The target is a DUF5067 domain-containing protein from Bacillota.

Target sequence: MKKKNIIKTLGIILALTFALTACDDVETVSDTAQEVSDYAEYEKWSLQLKDSFIDEENNSLHINATYTNNSEEPTYAASCFAVRAFQNDKELTESVYLNGEDNLATEVRNGQSVDVIYSFELTDRSEAEVLVGEPTAEQATIGKKVYNLEN

Starting minibinder sequence: MKEEFIESKEEVAEKLRKRTKNADATPRQAFKLFVLMALKLLGIEDSQNKENKKEIQKLYKKYHEEMEKASSYDEVLELALEFALAVLEIS

Here is the predicted structure of the unmutated complex.
């Protein structure tokens, strides 16, 4: 059995569920030509990308951000936004950040915010592009920030 | 202190399922959340693993690649738990 095809099927099912509730009204009109910024919103959640820092010993890039939950249900930053990073058009591997200081699995209740850290392995010191994606299989980009890592 | 925290794999999995019920996360996002929660539930701390960070990161990459092949959220959860248990063993 092809596990990759099953994962794609699960993602499609989730996207179709959202599409069924949203109706088929999406069109490519000029009003949707706005550029994404370093502040992302999706439904009642938001993520503000902030500064970065480098852990030289582990060759890791750490992205500070603030996650806000304005929905009625408690949520987690890790399960809401798909945050990816790129150098030289190649996606960086996520770094595991063990000390709980990243707050990605900290429960955030209605109306609360938490400072979080997204971490990635660097390939070099060229600029890093960080994209915030929707929590859907398509992960459409709704936020972006470019970080200059050279000094 | 890690040896005193002897929850079974099944008990940890049930706690993770309760905390993520109704989440609409993609497999990648679910995996990340499950990993972070499993490490926390098993009491794995960075101060105990400073010397093992590179090995832990190699393990994470391996399990992440296997997660990309997963066919269900239960399999994603299992991979996250297996990763966390592997980290505990080398801690």
């Amino acid at each position: 059995m092809k596990k990759k095809n099953i994962i794609k099927t699960l993602g499609i099912i989730l996207a179709l569920t959202f599409a069924l509730t949203a109706c088929d009204d999406v069109e490519t009109v000029s009003d949707t030509a706005q550029e994404v910024s370093d502040y992302a919103e999706y439904e009642k959640w938001s993520l503000q990308l902030k500064d970065s820092f480098i852990d030289e010993e582990n060759n890791s890039l750490h992205i500070n951000a603030t996650y806000t939950n304005n929905s009625e249900e408690p949520t987690y930053a890790a399960s809401c936004f798909a945050v990816r990073a790129f150098q030289n058009d190649k996606e960086l591997t996520e770094s595991v950040y063990l000390n709980g200081e990243d707050n990605l699995a900290t429960e955030v209740r209605n109306g609360q915010s938490v400072d979080v850290i997204y971490s990635f392995e660097l390939t070099d010191r060229s600029e890093a592009e960080v994209l915030v994606g929707e929590p859907t299989a398509e992960q459409a980009t709704i936020g972006k920030k470019v970080y200059n890592l050279e000094n | 202190m890690k040896e005193e925290f002897i929850e079974s794999k099944e008990e940890v999995a049930e706690k993770l399922r309760k905390r993520t019920k109704n989440a609409d996360a993609t497999p990648r996002q679910a995996f990340k959340l499950f990993v972070l929660m499993a490490l926390k539930l098993l009491g794995i701390e960075d101060s105990q693993n400073k010397e093992n960070k590179k090995e832990i990161q190699k393990l994470y990459k391996k399990y992440h690649e296997e997660m990309e092949k997963a066919s269900s959220y239960d399999e994603v959860l299992e991979l996250a738990l297996e990763f966390a248990l592997a980290v505990l063993e080398i801690s």

All structures and binding effects here are model predictions, and experiments might show otherwise.

Q: Do you think Ala23Phe with Gln29Thr pushes the binder's affinity up or down?

A: Up, the model predicts. In a binder loop, Ala23 had no steady contact, whereas Phe23 rests against target Ser79. In helix 2, the shorter Thr29 trades glutamine's contacts with target residues 79 to 82 for Pro135, while binder Thr26 gains hydrogen bonds to target Pro135 and Glu138. Either substitution could be responsible, and both enter the running best.

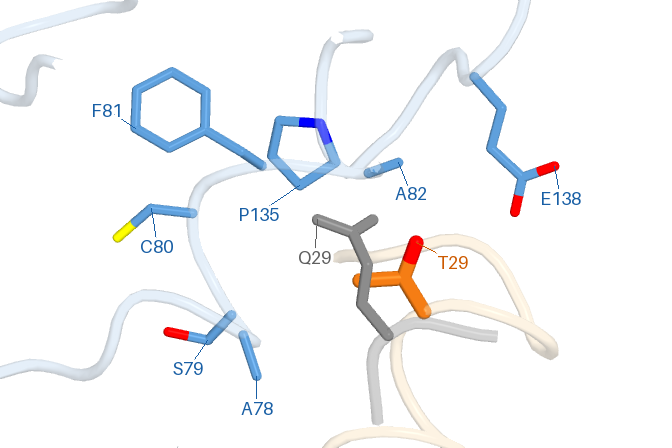
Gln29Thr near target Ser79, Ala82 and Pro135, with the old side chain gray, the new one orange and target residues blue. Each close-up shows one of several predicted models, with close polar atoms joined by dashes; the text goes by what most predictions agree on, which may be fewer bonds.

Q: Is binding gained or reduced with Asp24Lys?

A: Neither; predicted binding is about unchanged. Both side chains only graze target Thr136, which probably explains why reversing this loop charge matters so little. Asp24 stays.

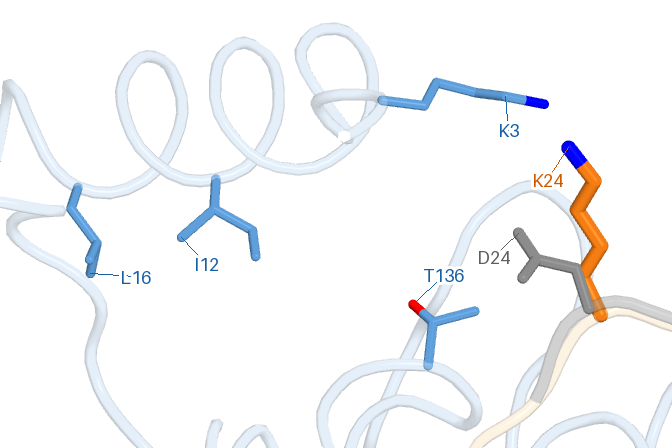
Asp24Lys with target Lys3, Ile12, Leu16 and Thr136.

Q: Does the Ala25Met variant retain less affinity than the running best?

A: No, it is predicted to hold more. Loop residue Ala25 lay against target Pro135. Methionine reaches Ser79 instead, and binder Phe23 adds contacts with target Thr75 and Tyr76. The longer nonpolar side chain may fill space and help seat the neighbouring ring. Met25 is kept.

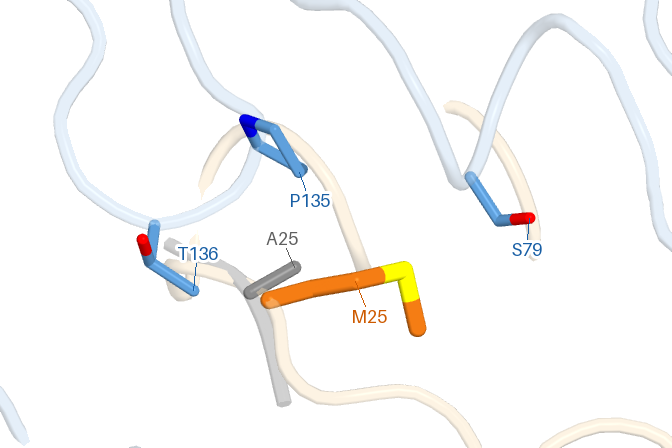
Ala25Met with target Ser79, Pro135 and Thr136.

Q: How do Asn22Arg, Asp24Lys, Thr26Ser and Gln57Asn affect recognition of the target?

A: Predicted recognition improves. Arg22 hydrogen-bonds to the target's Pro74 backbone, where asparagine had no lasting contact. Ser26 preserves threonine's hydrogen bonds, and Lys24 is again peripheral. In helix 3, Asn57 keeps bonds to target Val96 and Glu121 but drops one to Glu94. Arginine's reach is a plausible, unproven contributor. All four carry forward.

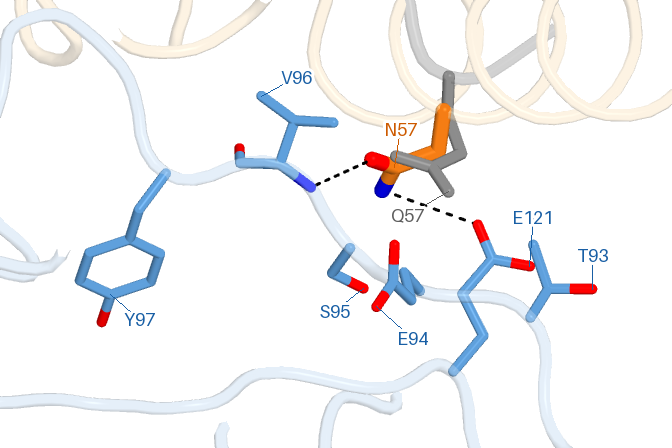
Gln57Asn with target Glu94, Ser95, Val96 and Glu121.

Q: Would you expect Glu45Asp to move affinity up or down?

A: Neither direction, the prediction suggests. The shorter acid only brushes target Asn99, which glutamate packed against, so this loop contact seems to contribute little. Glu45 stays.

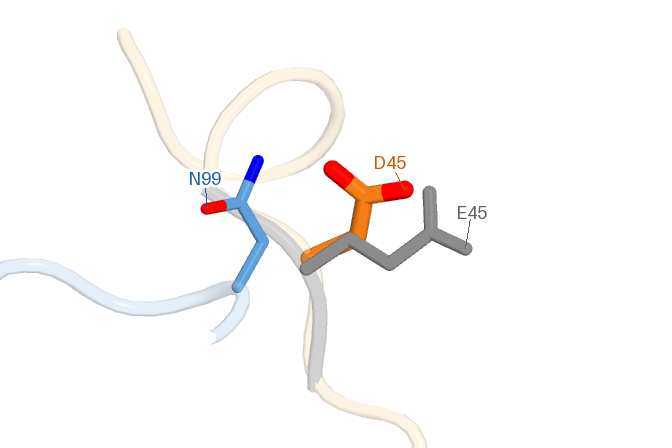
Glu45Asp beside target Asn99.

Q: Is binding gained or reduced with Ser26His, Thr29Val, Leu39Val and Asp46Ile?

A: Sharply reduced, by prediction. The model cannot place this design reliably, so only the old contacts offer clues. Binder Ser26 and Thr29 hydrogen-bonded to target Pro135, while Leu39 and Asp46 touched Leu98. Histidine may crowd the site, and valine lacks threonine's hydroxyl, but no single cause is established. None is kept.

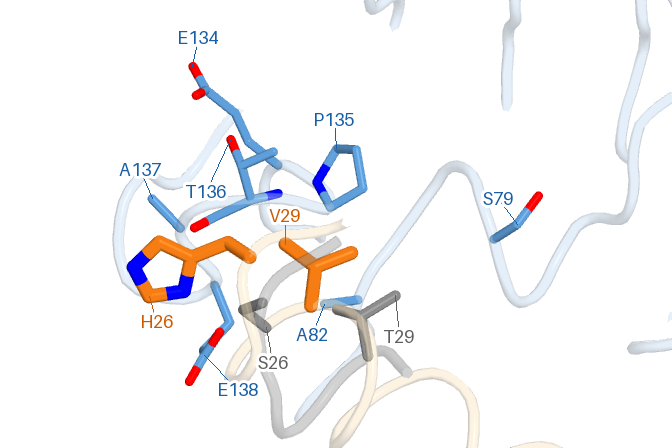
Ser26His and Thr29Val, laid onto the earlier pose, near target Pro135, Thr136 and Glu138.

Q: Does the design with Arg28Phe, Lys40Arg, Ile44Gly and Phe83Leu retain less affinity?

A: Yes, far less is predicted, and no dependable pose emerges. Phenylalanine cannot replace Arg28's salt bridge to target Glu91, and glycine may loosen the loop where Ile44 paired with the target's Asn99 backbone. Binder Lys40 and Phe83 had only glancing contacts, though Phe83 might support the fold. The running best stands.

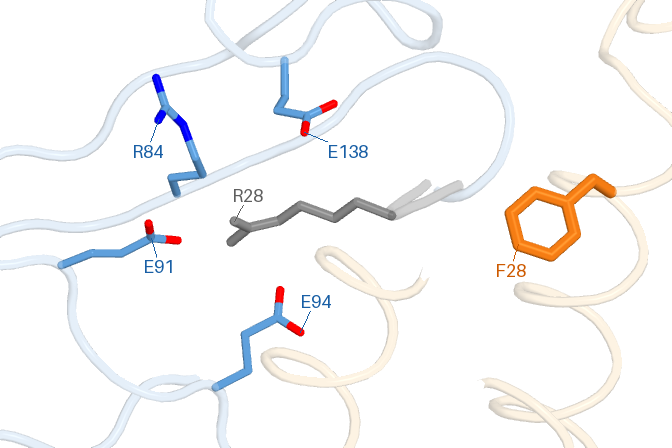
Arg28Phe, laid onto the earlier pose, with target Arg84, Glu91, Glu94 and Glu138.

Q: What happens to recognition with Arg22Ile, Met25Asp, Lys32Ala and Asp46Ser?

A: Predicted recognition suffers badly, and the binder's placement is uncertain. Gone are the side chains that hydrogen-bonded to target Pro74, packed against Ser79, formed a salt bridge with Glu94 and touched Leu98, respectively. Swapping a positive charge and a nonpolar contact for a nonpolar residue and an acid may suit this acidic surface poorly. All four are dropped.

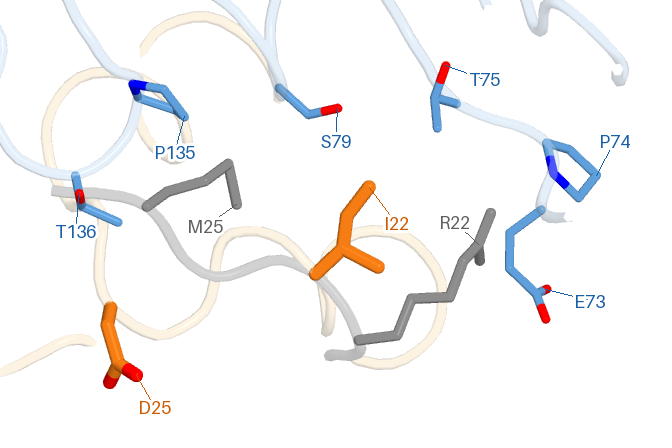
Arg22Ile and Met25Asp, laid onto the earlier pose, near target Glu73, Pro74 and Ser79.

Q: Which way do Leu36Met, Glu45Thr, Lys50Glu and His64Gln push affinity?

A: Up, as modelled. In helix 2, flexible Met36 keeps leucine's contact with target Leu104 and exchanges Ala105 for Val96. Thr45 moves from target Asn99 to Glu101, which also gains a salt bridge with binder Lys40, perhaps helped by removing a nearby acid. Glu50, unlike lysine, hydrogen-bonds to target Asn58, despite acidic neighbours. Position 64 stays marginal, and binder Lys32 loses its salt bridge. The four share the credit and join the running best.

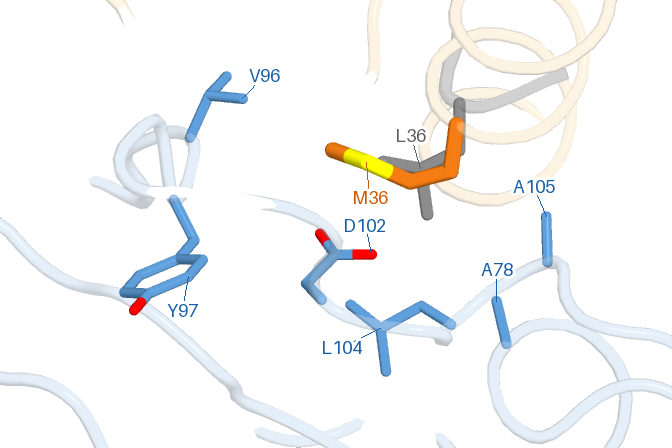
Leu36Met with target Val96, Leu104 and Ala105.

Q: Is binding gained or reduced with Ile56Leu?

A: Reduced, according to the prediction. Both isomers pack against target Leu98 from helix 3, but with leucine, binder Met36 loses target Leu104, and Lys40 and Thr45 lose Glu101. Despite added contacts with Leu98, the different branching seems to unsettle the surrounding fit. Ile56 stays.

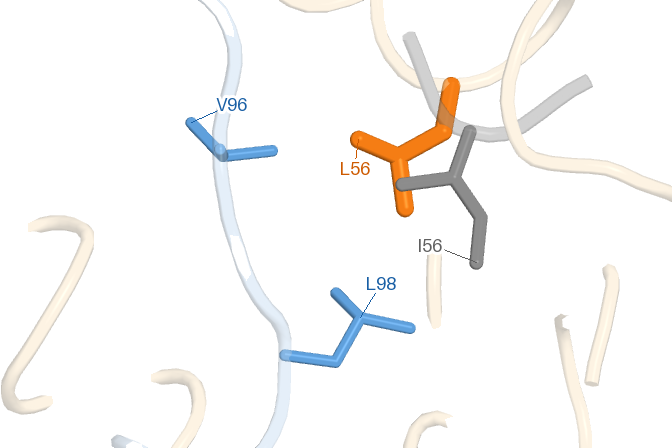
Ile56Leu with target Val96 and Leu98.

Q: Does the variant with Arg22Lys, Thr29Arg, Gln48Lys and Lys62Glu retain less affinity?

A: Yes, it is predicted to retain much less. Lys22 forms a salt bridge with target Glu73, and Arg29 with Glu94 and Glu138. Yet the old hydrogen bonds from binder positions 22, 29 and 48 to the target backbone at Pro74, Pro135 and Leu98 all vanish. Position 62 has no steady contact either way. Charge pairing apparently cannot make up for the lost fit, and the design is set aside.

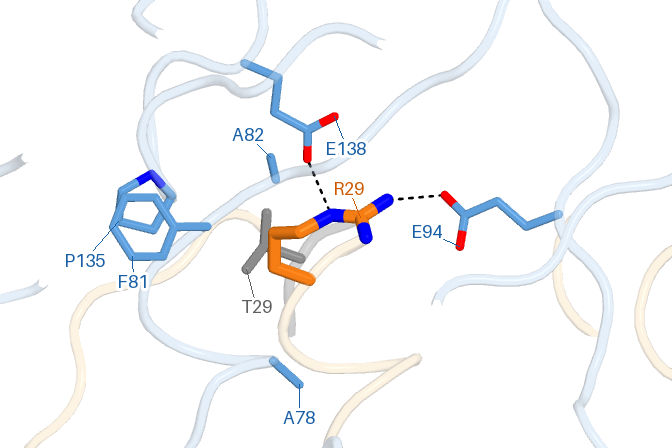
Thr29Arg with target Glu94, Pro135 and Glu138.

Q: Can you work out what Gln48Lys alone does to recognition?

A: Recognition suffers in the model. Gln48 packed against target Leu98 and paired with it backbone to backbone, while Lys48 holds no steady contact. Lysine has the same backbone atoms, so the loop probably shifts. This may explain part of the previous design's larger loss. Gln48 stays.

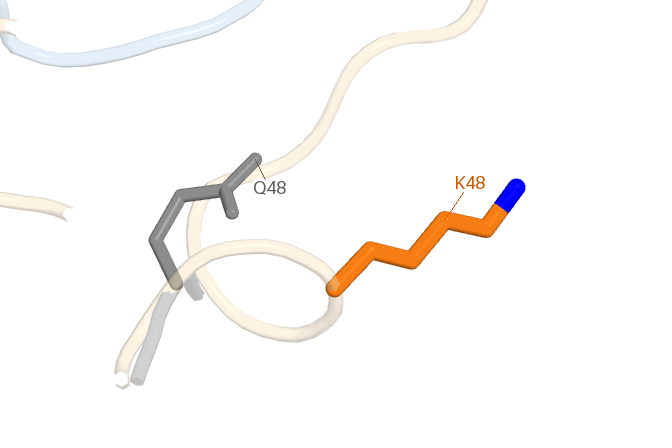
Gln48Lys, with the old binder laid onto the new pose and no target residue close enough to draw.

Q: In your view, do Thr45Tyr and Glu50Tyr push affinity up or down?

A: Down, the model says. Tyr45 still touches target Glu101, and Tyr50 removes an acid from beside target Asp55 and Glu57 while hydrogen-bonding to the latter's backbone. However, binder Ser47 and Gln48 lose their bonds to target Asn99 and Leu98, so the bulky rings may displace that loop. Neither is kept.

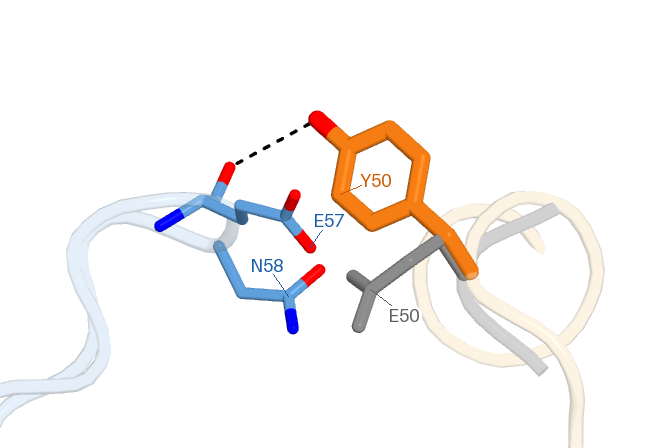
Glu50Tyr with target Glu57 and Asn58, the old binder laid onto the new pose.

Q: Is binding gained or reduced with Phe23Arg, Arg28Ile, Lys32Arg and Lys54Gln?

A: Greatly reduced, in the prediction. The pose shifts, and Arg23 leaves phenylalanine's patch at target Thr75, Tyr76 and Ser79 for Trp45. Ile28 cannot form arginine's salt bridge with target Glu91. Arg32 gains one with Glu94, evidently not enough, and position 54 remains marginal. The running best is unchanged.

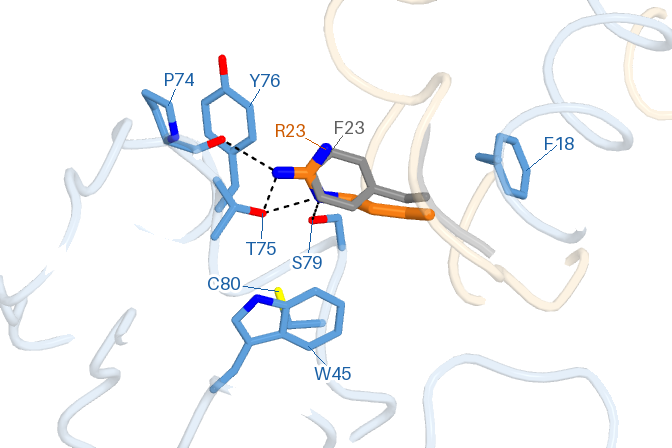
Phe23Arg with target Trp45, Thr75, Tyr76 and Ser79, the old binder laid onto the new pose.

Q: Does the design with Phe23Lys, Lys53Arg, Lys54Ile and Asn57Phe retain less affinity?

A: Yes, far less is expected. The pose moves, although Lys23 still touches phenylalanine's patch. Arg53 keeps the salt bridge to target Asp55 but loses Leu98 and Asn99, Phe57 gives up asparagine's hydrogen bond to target Val96, and Ile54 makes no steady contact. The damage may be spread across several positions, and none of these substitutions is kept.

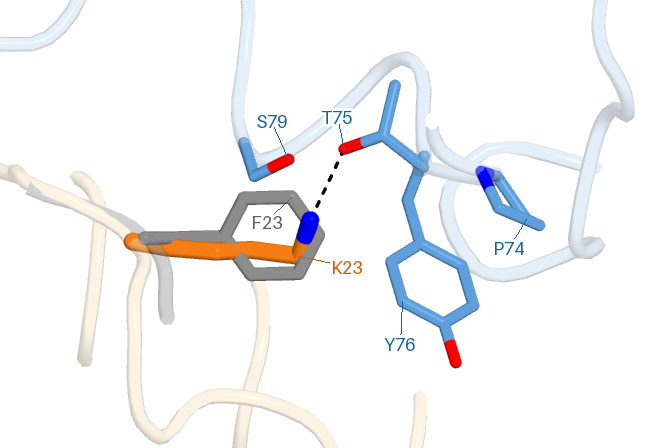
Phe23Lys with target Thr75, Tyr76 and Ser79, the old binder laid onto the new pose.

The best design overall is the one that adds Leu36Met, Glu45Thr, Lys50Glu and His64Gln to the earlier gains, and it is predicted to bind far better than the start.

Final sequence: MKEEFIESKEEVAEKLRKRTKRFKMSPRTAFKLFVMMALKLLGITDSQNEENKKEINKLYKKYQEEMEKASSYDEVLELALEFALAVLEIS

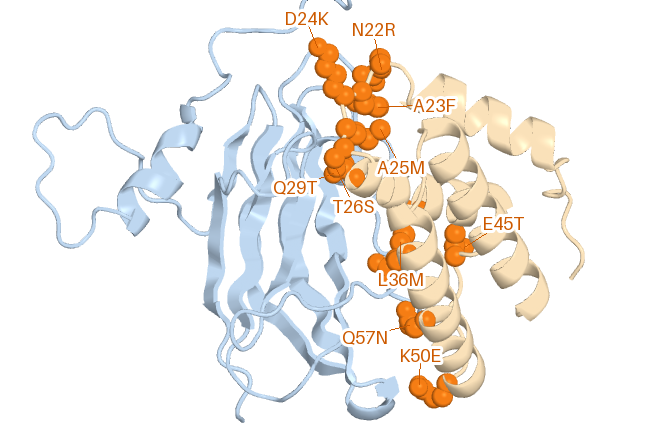
The final complex, with the target pale blue, the binder pale orange and side chains that differ from the start as orange spheres.

For this target, the predictions favor nonpolar binder side chains, Phe23, Met25, Leu33 and Met37, over the target's Thr75 to Ser79 patch, with Met36, Ile56 and Tyr60 around its Val96 and Leu98. They favor small hydroxyl-bearing residues at binder positions 26 and 29 beside target Pro135, and hydrogen bonds to the target backbone from Arg22, Ser47, Gln48 and Asn57. Positive charges at binder positions 28, 40 and 53 meet target Glu91, Glu101 and Asp55.

The predictions argue against leucine at 56 and lysine at 48, which, like Met25, were tested alone. Less certainly, because they came in groups, they discourage charged residues at 23 and 25, bulky ones at 26, 29, 45, 50 and 57, and trading hydrogen bonds to the target backbone for extra salt bridges.